# Fitting a minibinder to the loops of a NUDIX hydrolase

The binder covers a surface made of loops on a bacterial NUDIX hydrolase, where exposed backbone lies among charged, aromatic and aliphatic side chains.

Target sequence: MSSAQHCPQCGAAIQVYRNPVPTVDVVVQFPDRTIVLIKRKNPPYGWALPGGFVDYGESLEQAATREAAEETGLQVQLLGLVGVYSSPKRDLRQHTLSVTFAARPLSPETLQAGDDASSVSRFALDALPELAFDHAGIVADYHRWVLQCGDLTQRGVSKGRSVCIL

Starting binder, an 82-residue helical minibinder: GNFTLEDFEEMFEYLLENLEKMSFEELEKDLRERFKKAGGDEEDYAVFYQLLRNYRYAKEEGDLEEFYKQMERYRDFYRRNQ

Structure prediction before any mutation:
Amino acid sequence: MSSAQHCPQCGAAIQVYRNPVPTVDVVVQFPDRTIVLIKRKNPPYGWALPGGFVDYGESLEQAATREAAEETGLQVQLLGLVGVYSSPKRDLRQHTLSVTFAARPLSPETLQAGDDASSVSRFALDALPELAFDHAGIVADYHRWVLQCGDLTQRGVSKGRSVCIL
Amino acid sequence: GNFTLEDFEEMFEYLLENLEKMSFEELEKDLRERFKKAGGDEEDYAVFYQLLRNYRYAKEEGDLEEFYKQMERYRDFYRRNQ
Repeated sequence: MSSAQHCPQCGAAIQVYRNPVPTVDVVVQFPDRTIVLIKRKNPPYGWALPGGFVDYGESLEQAATREAAEETGLQVQLLGLVGVYSSPKRDLRQHTLSVTFAARPLSPETLQAGDDASSVSRFALDALPELAFDHAGIVADYHRWVLQCGDLTQRGVSKGRSVCIL
Repeated sequence: GNFTLEDFEEMFEYLLENLEKMSFEELEKDLRERFKKAGGDEEDYAVFYQLLRNYRYAKEEGDLEEFYKQMERYRDFYRRNQ
């Protein structure tokens, strides 16, 4: 979907594309089967998965590890793709899409809230707070996947395919 | 679904008129009933539920001005994408 703008020199219509803005989110699961959530300082308020916009020049994986570190203080190992979430209604701020990864902490002792979060905490998958964006659905997908395929944090993710790829 | 721009505008105005007059629980119940009657789906309801939840947080944090700006930005976004 594109919108018209006009050349400032001649007034002719210029086609400008309005694309969804790519984001990443990360389900960082600890061995005790809790996941990391951050409490947002800005709208939409509430708890959310750590994540954010993909910067120009980054891969999705680079963005995911960077956002996990920035928002939670954790270095993480990405374990695989949870899913892609692209409803135009998922983000009240603008049309975004999320590529969501599962991860485990490499530095669990460094957990702390980043500048954009008022708090960070760990929650059991069956006792989550209310979540911002579409994150409740994302975590529900992850939980279902873990129940079907086993705990990803106890299994390595190979390059190619894992044993339980959806 | 059957949920039209007119339905959206009616629901949005309803929420604006009643956010400060009704409790969260009263509004949640009424929104759910109104969405069911309008033929809205889960995704349509979830948007208004998220706005209602954000009102509660904004009231607790003393940040209602920013909340109302968010509501208007969402309304404008919805209108442009119909």

Every structure here is computed, and every effect on binding is a judgment drawn from a modelled interface rather than a measurement. Each step mutates the incumbent, the best design so far. Residues belong to the binder unless marked as the target's.

## Helices 3 and 4

Step 1. The starting design cannot be placed reliably on the target, so its contacts are unknown. What do R53M, N54T and A58L in helix 3 do alongside F77Y in helix 4?

Result: Predicted binding is weaker, and the starting design stays. Placement remains uncertain, leaving no contacts to explain why.

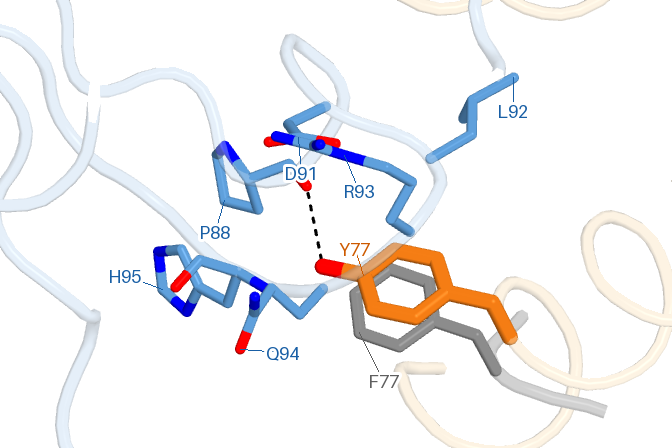
F77Y is shown with the old side chain in gray, the new one in orange, and target residues including P88, L92 and H95 in blue. Each close-up shows one of several predicted models, with close polar atoms joined by dashes; the discussion ignores those that don't recur across predictions.

Step 2. With the contacts of N54 still unknown, what does N54D do alone?

Result: It is predicted to boost binding and is kept. The binder now has a defined placement, with D54 against target P44 and Y45 and hydrogen-bonded to the latter's backbone. A carboxylate is a good hydrogen-bond acceptor, which may suit this loop.

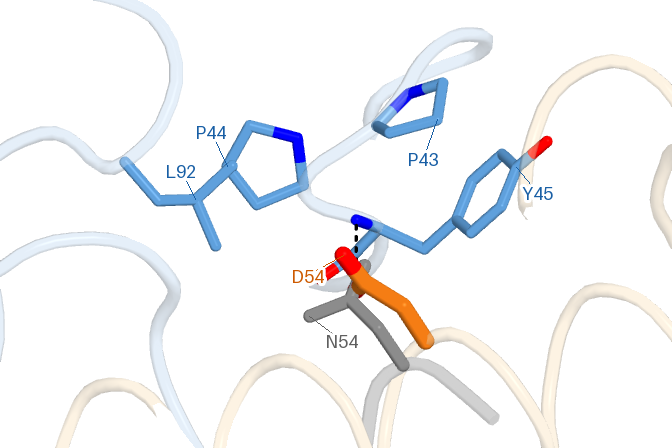
N54D is shown with target P43, P44, Y45 and L92.

Step 3. L51 touches target L92, Y57 meets target Y45, F77 lies against target Q94 and H95, and R80 sits near the similarly charged target R18. How do L51P, Y57A, F77S and R80K fare?

Result: They come out behind in the prediction and are dropped. P51 and A57 keep their partners, S77 hydrogen-bonds to the backbone of target L92, R93 and Q94, and the K80 backbone bonds to target R18. Proline may strain helix 3, and losing aromatic rings probably buries less surface.

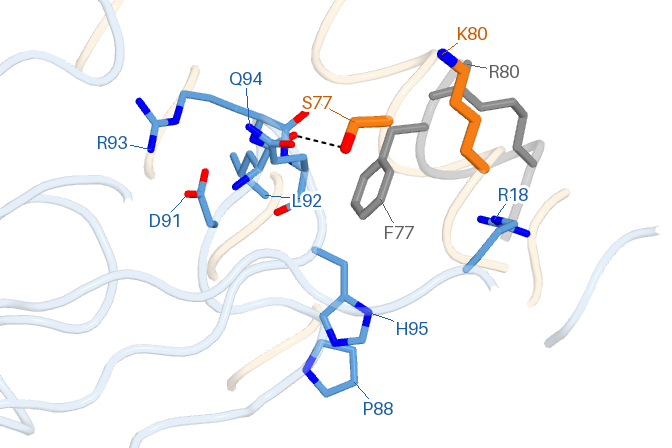
F77S and R80K are shown with target R18, L92, R93 and Q94.

## Opposite target E130

Step 4. F24 in helix 2 has no lasting contact. In helix 3, E43 hydrogen-bonds to target S87 and touches target K89, while R53 forms a salt bridge with target E130 and bonds to the target L131 backbone. What follows from F24Y, E43D and R53M?

Result: Predicted affinity is higher, and all three carry forward. Y24 and D43 behave like their predecessors. M53 rests against target E130 without arginine's polar bonds, while Q50 gains contact with target A132 and a hydrogen bond to the target F133 backbone. Methionine may let Q50 settle in, though its effect is not isolated.

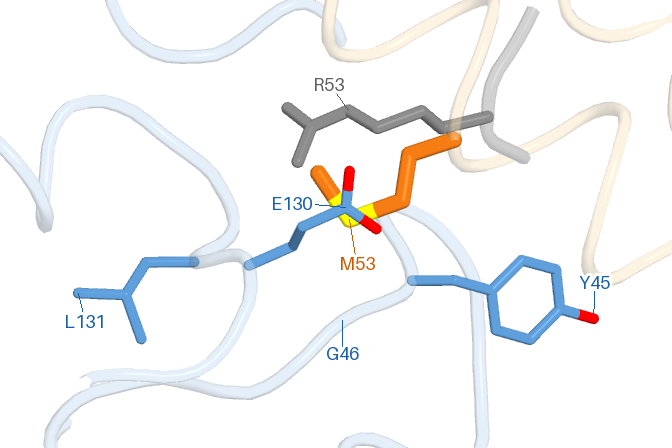
R53M is shown with target Y45, E130 and L131.

Step 5. M53 lies against target E130. What does M53Y do?

Result: Predicted binding is far weaker, so M53 stays. The binder can no longer be placed reliably, perhaps because a rigid ring cannot fit where a flexible chain does.

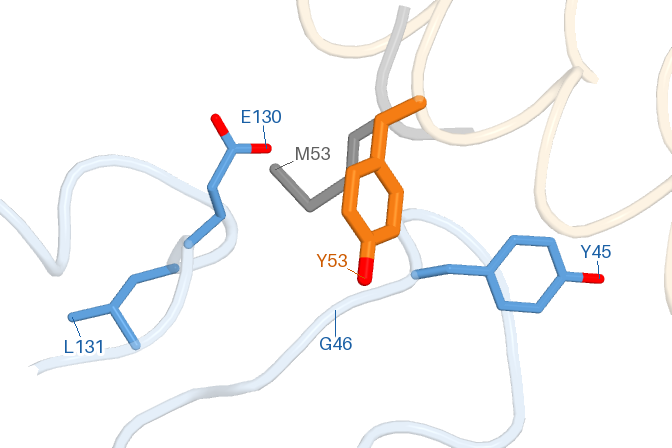
M53Y is shown with target Y45, E130 and L131.

Step 6. E28 in helix 2 has no regular partner, and Y57 in helix 3 contacts target K39 and Y45. How do E28K and Y57H compare with the incumbent?

Result: The pair is predicted to be beneficial and is adopted. K28 forms a salt bridge with target E130, which Y24 and Y49 now also touch. H57 keeps only target Y45, and D54 loses target P44. The added charge pairing may help, but neither mutation is tested alone.

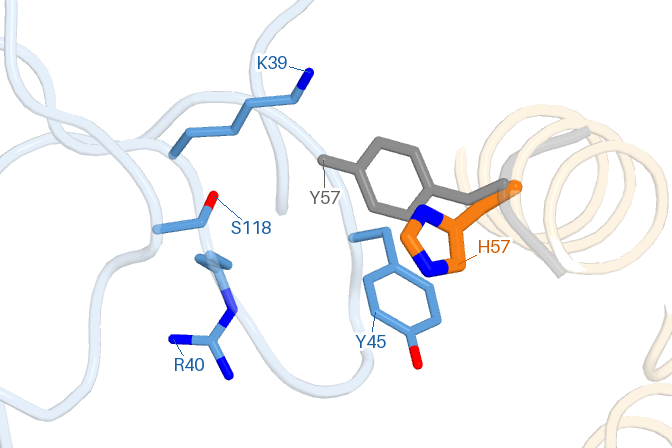
Y57H is shown with target K39 and Y45.

## Around target P88 and K89

Step 7. K36 in helix 2 and A46 in helix 3 lack stable contacts. In helix 4, F77 meets target Q94 and H95, and Y78 meets target K89. What is the effect of K36E, A46T, F77Y and Y78I?

Result: The variant comes out ahead in the prediction and becomes the incumbent. Y77 hydrogen-bonds to the target P88 backbone, and I78 only grazes target K89, which F8 now contacts. T46 brushes target F133 and D134, while E36 stays unengaged. D43 loses its bond to target S87, and V47 leaves target L92. The new hydroxyl at 77 is one plausible contributor, although it does not rescue the combination in step 1.

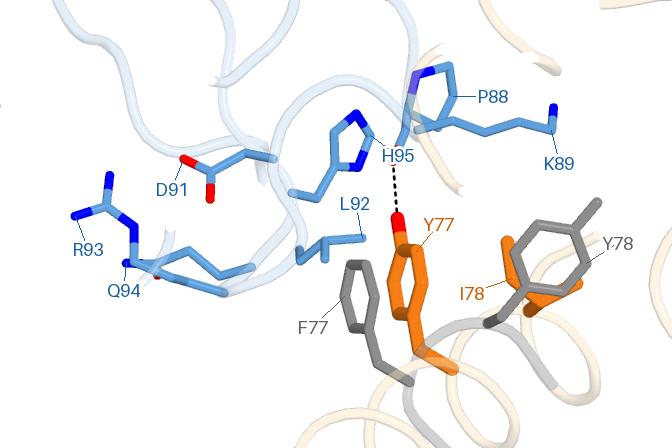
F77Y and Y78I are shown with target P88, K89, Q94 and H95.

## The edges near target E130 and P43

Step 8. Y24 hydrogen-bonds to target E130, and Q70 in helix 4 skims target P43. What do Y24H and Q70L change?

Result: Predicted affinity is about the same, and the incumbent stays. H24 preserves the bond, and L70 sits against target P43. Small gains may be offset as E25 nears the negative target E130 and L51 leaves target L92.

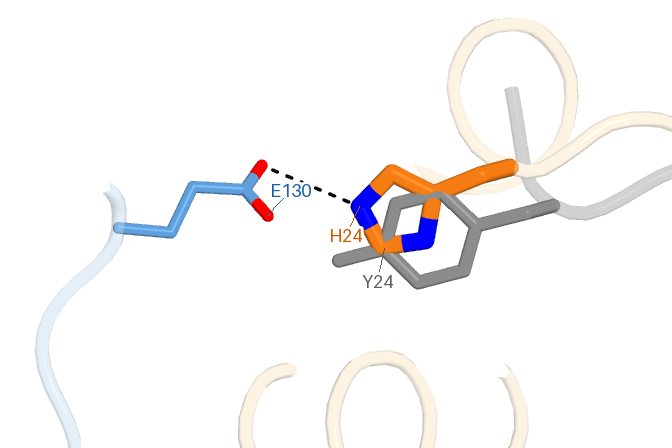
Y24H is shown with target E130.

Step 9. K28 makes a salt bridge with target E130, and Y49 in helix 3 hydrogen-bonds to it. What happens with K28E and Y49K?

Result: The pair is predicted to be neutral and is not kept. E28 puts a like charge beside target E130, while K49 takes over the salt bridge, so the effects may cancel.

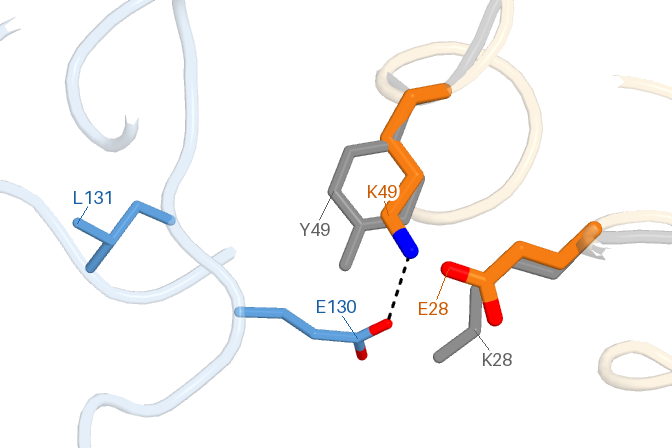
Y49K and K28E are shown with target E130 and L131.

## The face of helix 3

Step 10. T46 lightly touches target F133 and D134. D54 and H57 both contact target Y45, with D54 bonded to its backbone. How do T46V, D54F and H57F fare?

Result: They are predicted to diminish binding and are discarded. V46 meets target D134, F54 covers target P43, P44, Y45 and L92, and F57 reaches target K39, Y45 and G46. Wider nonpolar contact apparently fails to repay the lost hydrogen bonds from D54 and from Y49 to target E130.

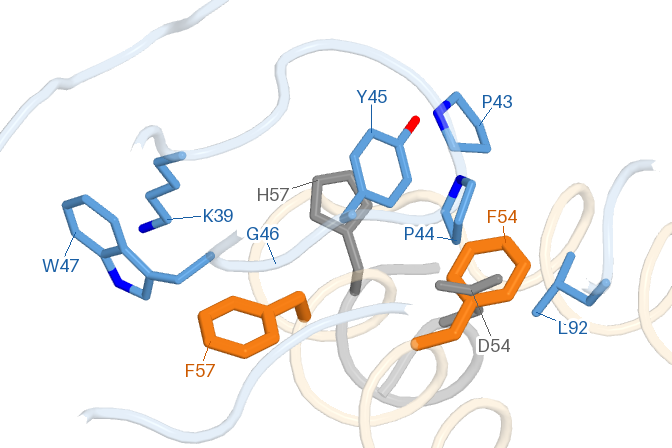
D54F and H57F are shown with target K39, P44, Y45 and L92.

Step 11. Q50 nestles among target P44, L92 and A132 and hydrogen-bonds to the backbones of target Y45 and F133. T46 brushes target F133 and D134, while Y49 and R56 engage target E130. What do T46N, Y49H, Q50W and R56K do?

Result: Predicted affinity is much lower, and the incumbent stands. No dependable placement remains. Bulky tryptophan in glutamine's enclosed site is a likely cause, but the other mutations may contribute.

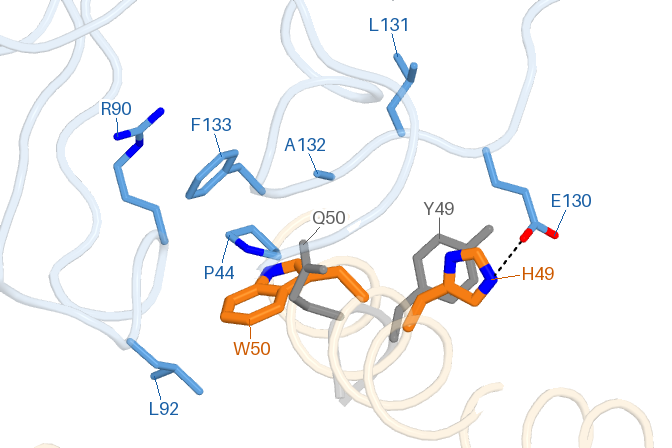
Q50W and Y49H are shown with target P44, L92, E130 and F133.

Step 12. M53 rests on target E130 and L131, and R56 forms a salt bridge with target E130. What follows from M53R and R56A?

Result: Predicted binding is weaker, so neither is kept. R53 bonds to the target L131 backbone, but A56 makes no lasting contact and Y49 leaves target E130. Reduced engagement of that glutamate probably matters.

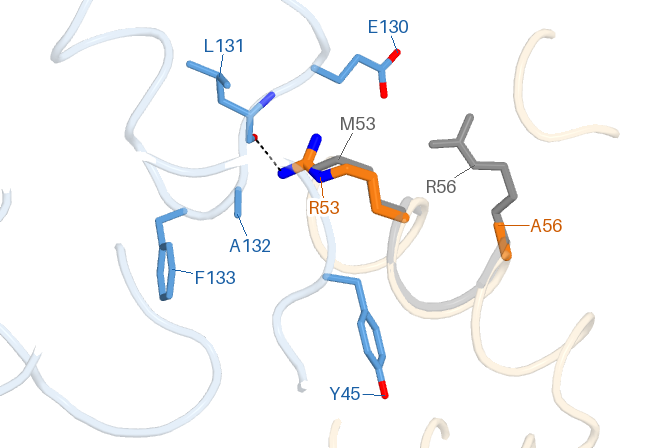
M53R and R56A are shown with target E130 and L131.

Step 13. D54 touches target Y45 and bonds to its backbone. What does D54N do in this incumbent?

Result: The mutation is predicted to be deleterious, and D54 stays. N54 keeps the hydrogen bond but loses the close packing. Q50 trades its bond to target Y45 for bonds to the target K89 and L92 backbones, suggesting that aspartate also helps position its neighbor.

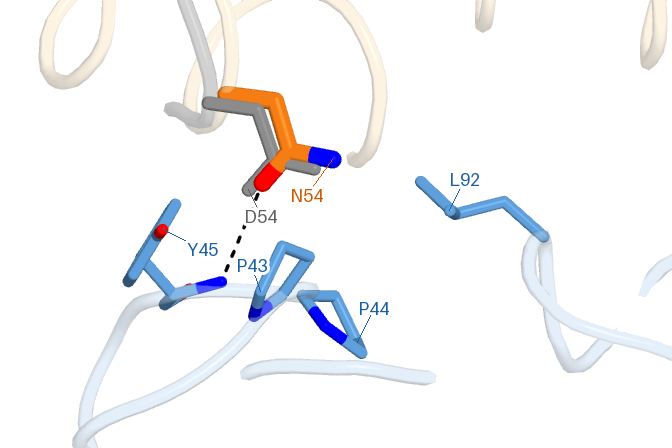
D54N is shown with target P44, Y45 and L92.

Step 14. V47 contacts target K89, and L51 contacts target L92. How do V47L and L51E compare?

Result: They come out far behind in the prediction and are dropped. L47 only grazes target K89 and L92, while E51 still lies against target L92. These modest shifts hardly explain so large a loss; placing a charge against leucine may be the cost.

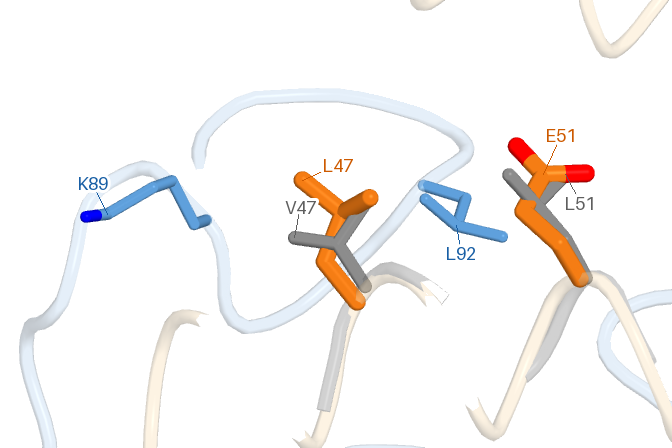
V47L and L51E are shown with target K89 and L92.

Step 15. Y49 bonds to target E130, Q50 links the target Y45 and F133 backbones, and Q70 skims target P43. What is the effect of Y49R, Q50L and Q70I?

Result: Predicted affinity is lower, leaving the incumbent in place. R49 bonds to the target L131 and F133 backbones, and I70 meets target P43. L50 contacts target L92, A132 and F133, but its side chain cannot hydrogen-bond, a likely reason for the decline.

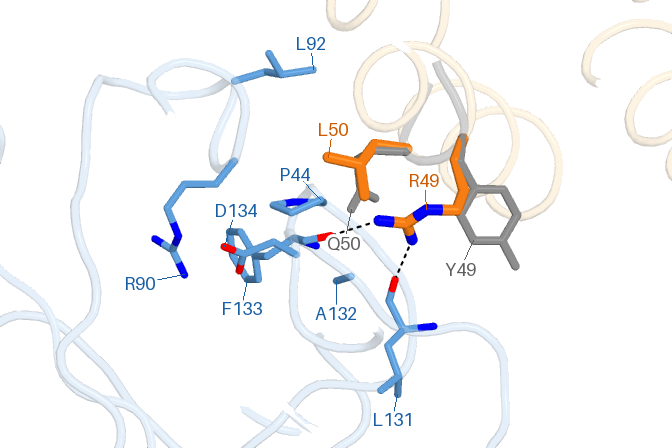
Q50L and Y49R are shown with target L92, L131, A132 and F133.

Step 16. Y49 bonds to target E130, A58 has no regular partner, and Q70 just reaches target P43. What do Y49K, A58L and Q70L do?

Result: Predicted binding is stronger, and all three are kept. K49 bonds to the target L131 backbone, L58 meets target Y45, and L70 meets target P43. V47 and Y77 gain contact with target L92 as L51 loses it. Added nonpolar contact may help, but each mutation also appears in a discarded combination, so none earns sole credit.

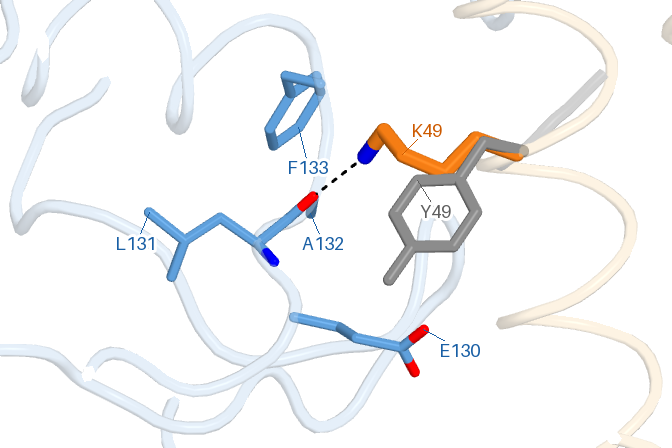
Y49K is shown with target E130, L131, A132 and F133.

## The whole interface

The best design comes from step 16, with a confidently modelled interface and far stronger predicted binding than the start: GNFTLEDFEEMFEYLLENLEKMSYEELKKDLRERFEKAGGDEDDYTVFKQLLMDYRHLKEEGDLEEFYKLMERYRDYIRRNQ

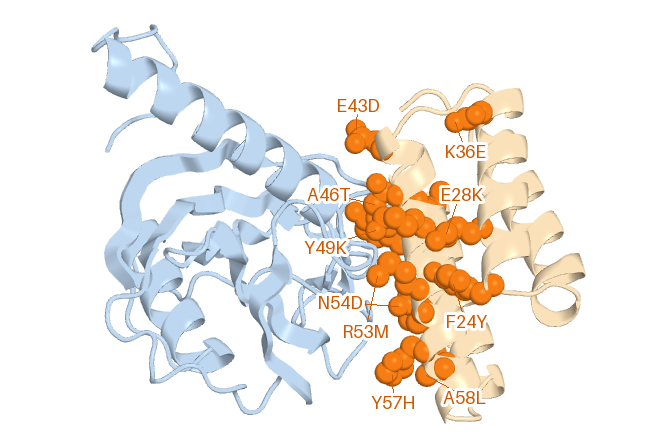
The final complex shows the target in pale blue, the binder in pale orange, and side chains that differ from the start as orange spheres.

The predictions favor a helix 3 that hydrogen-bonds to loop backbone, with glutamine at 50 linking target Y45 and F133 and aspartate at 54 meeting target Y45. Single mutations support aspartate over asparagine at 54 and flexible methionine over tyrosine at 53. The other preferences are inferred from combinations.

Around that center, the favored design surrounds target E130 with Y24 and the positive K28 and R56, and offers K49 to the target L131 backbone. H57 and the nonpolar L58 and L70 cover target Y45 and P43. F8, V47, Y74 and Y77 supply nonpolar and aromatic surface to the target loop from P88 to H95, where Y77 also bonds to backbone and D44 pairs with target K89.

The predictions argue against bulky rings at 50, 53 or 54, proline or negative charge at 51, removing the positive charge at 56, and trading the central hydrogen bonds for nonpolar contact.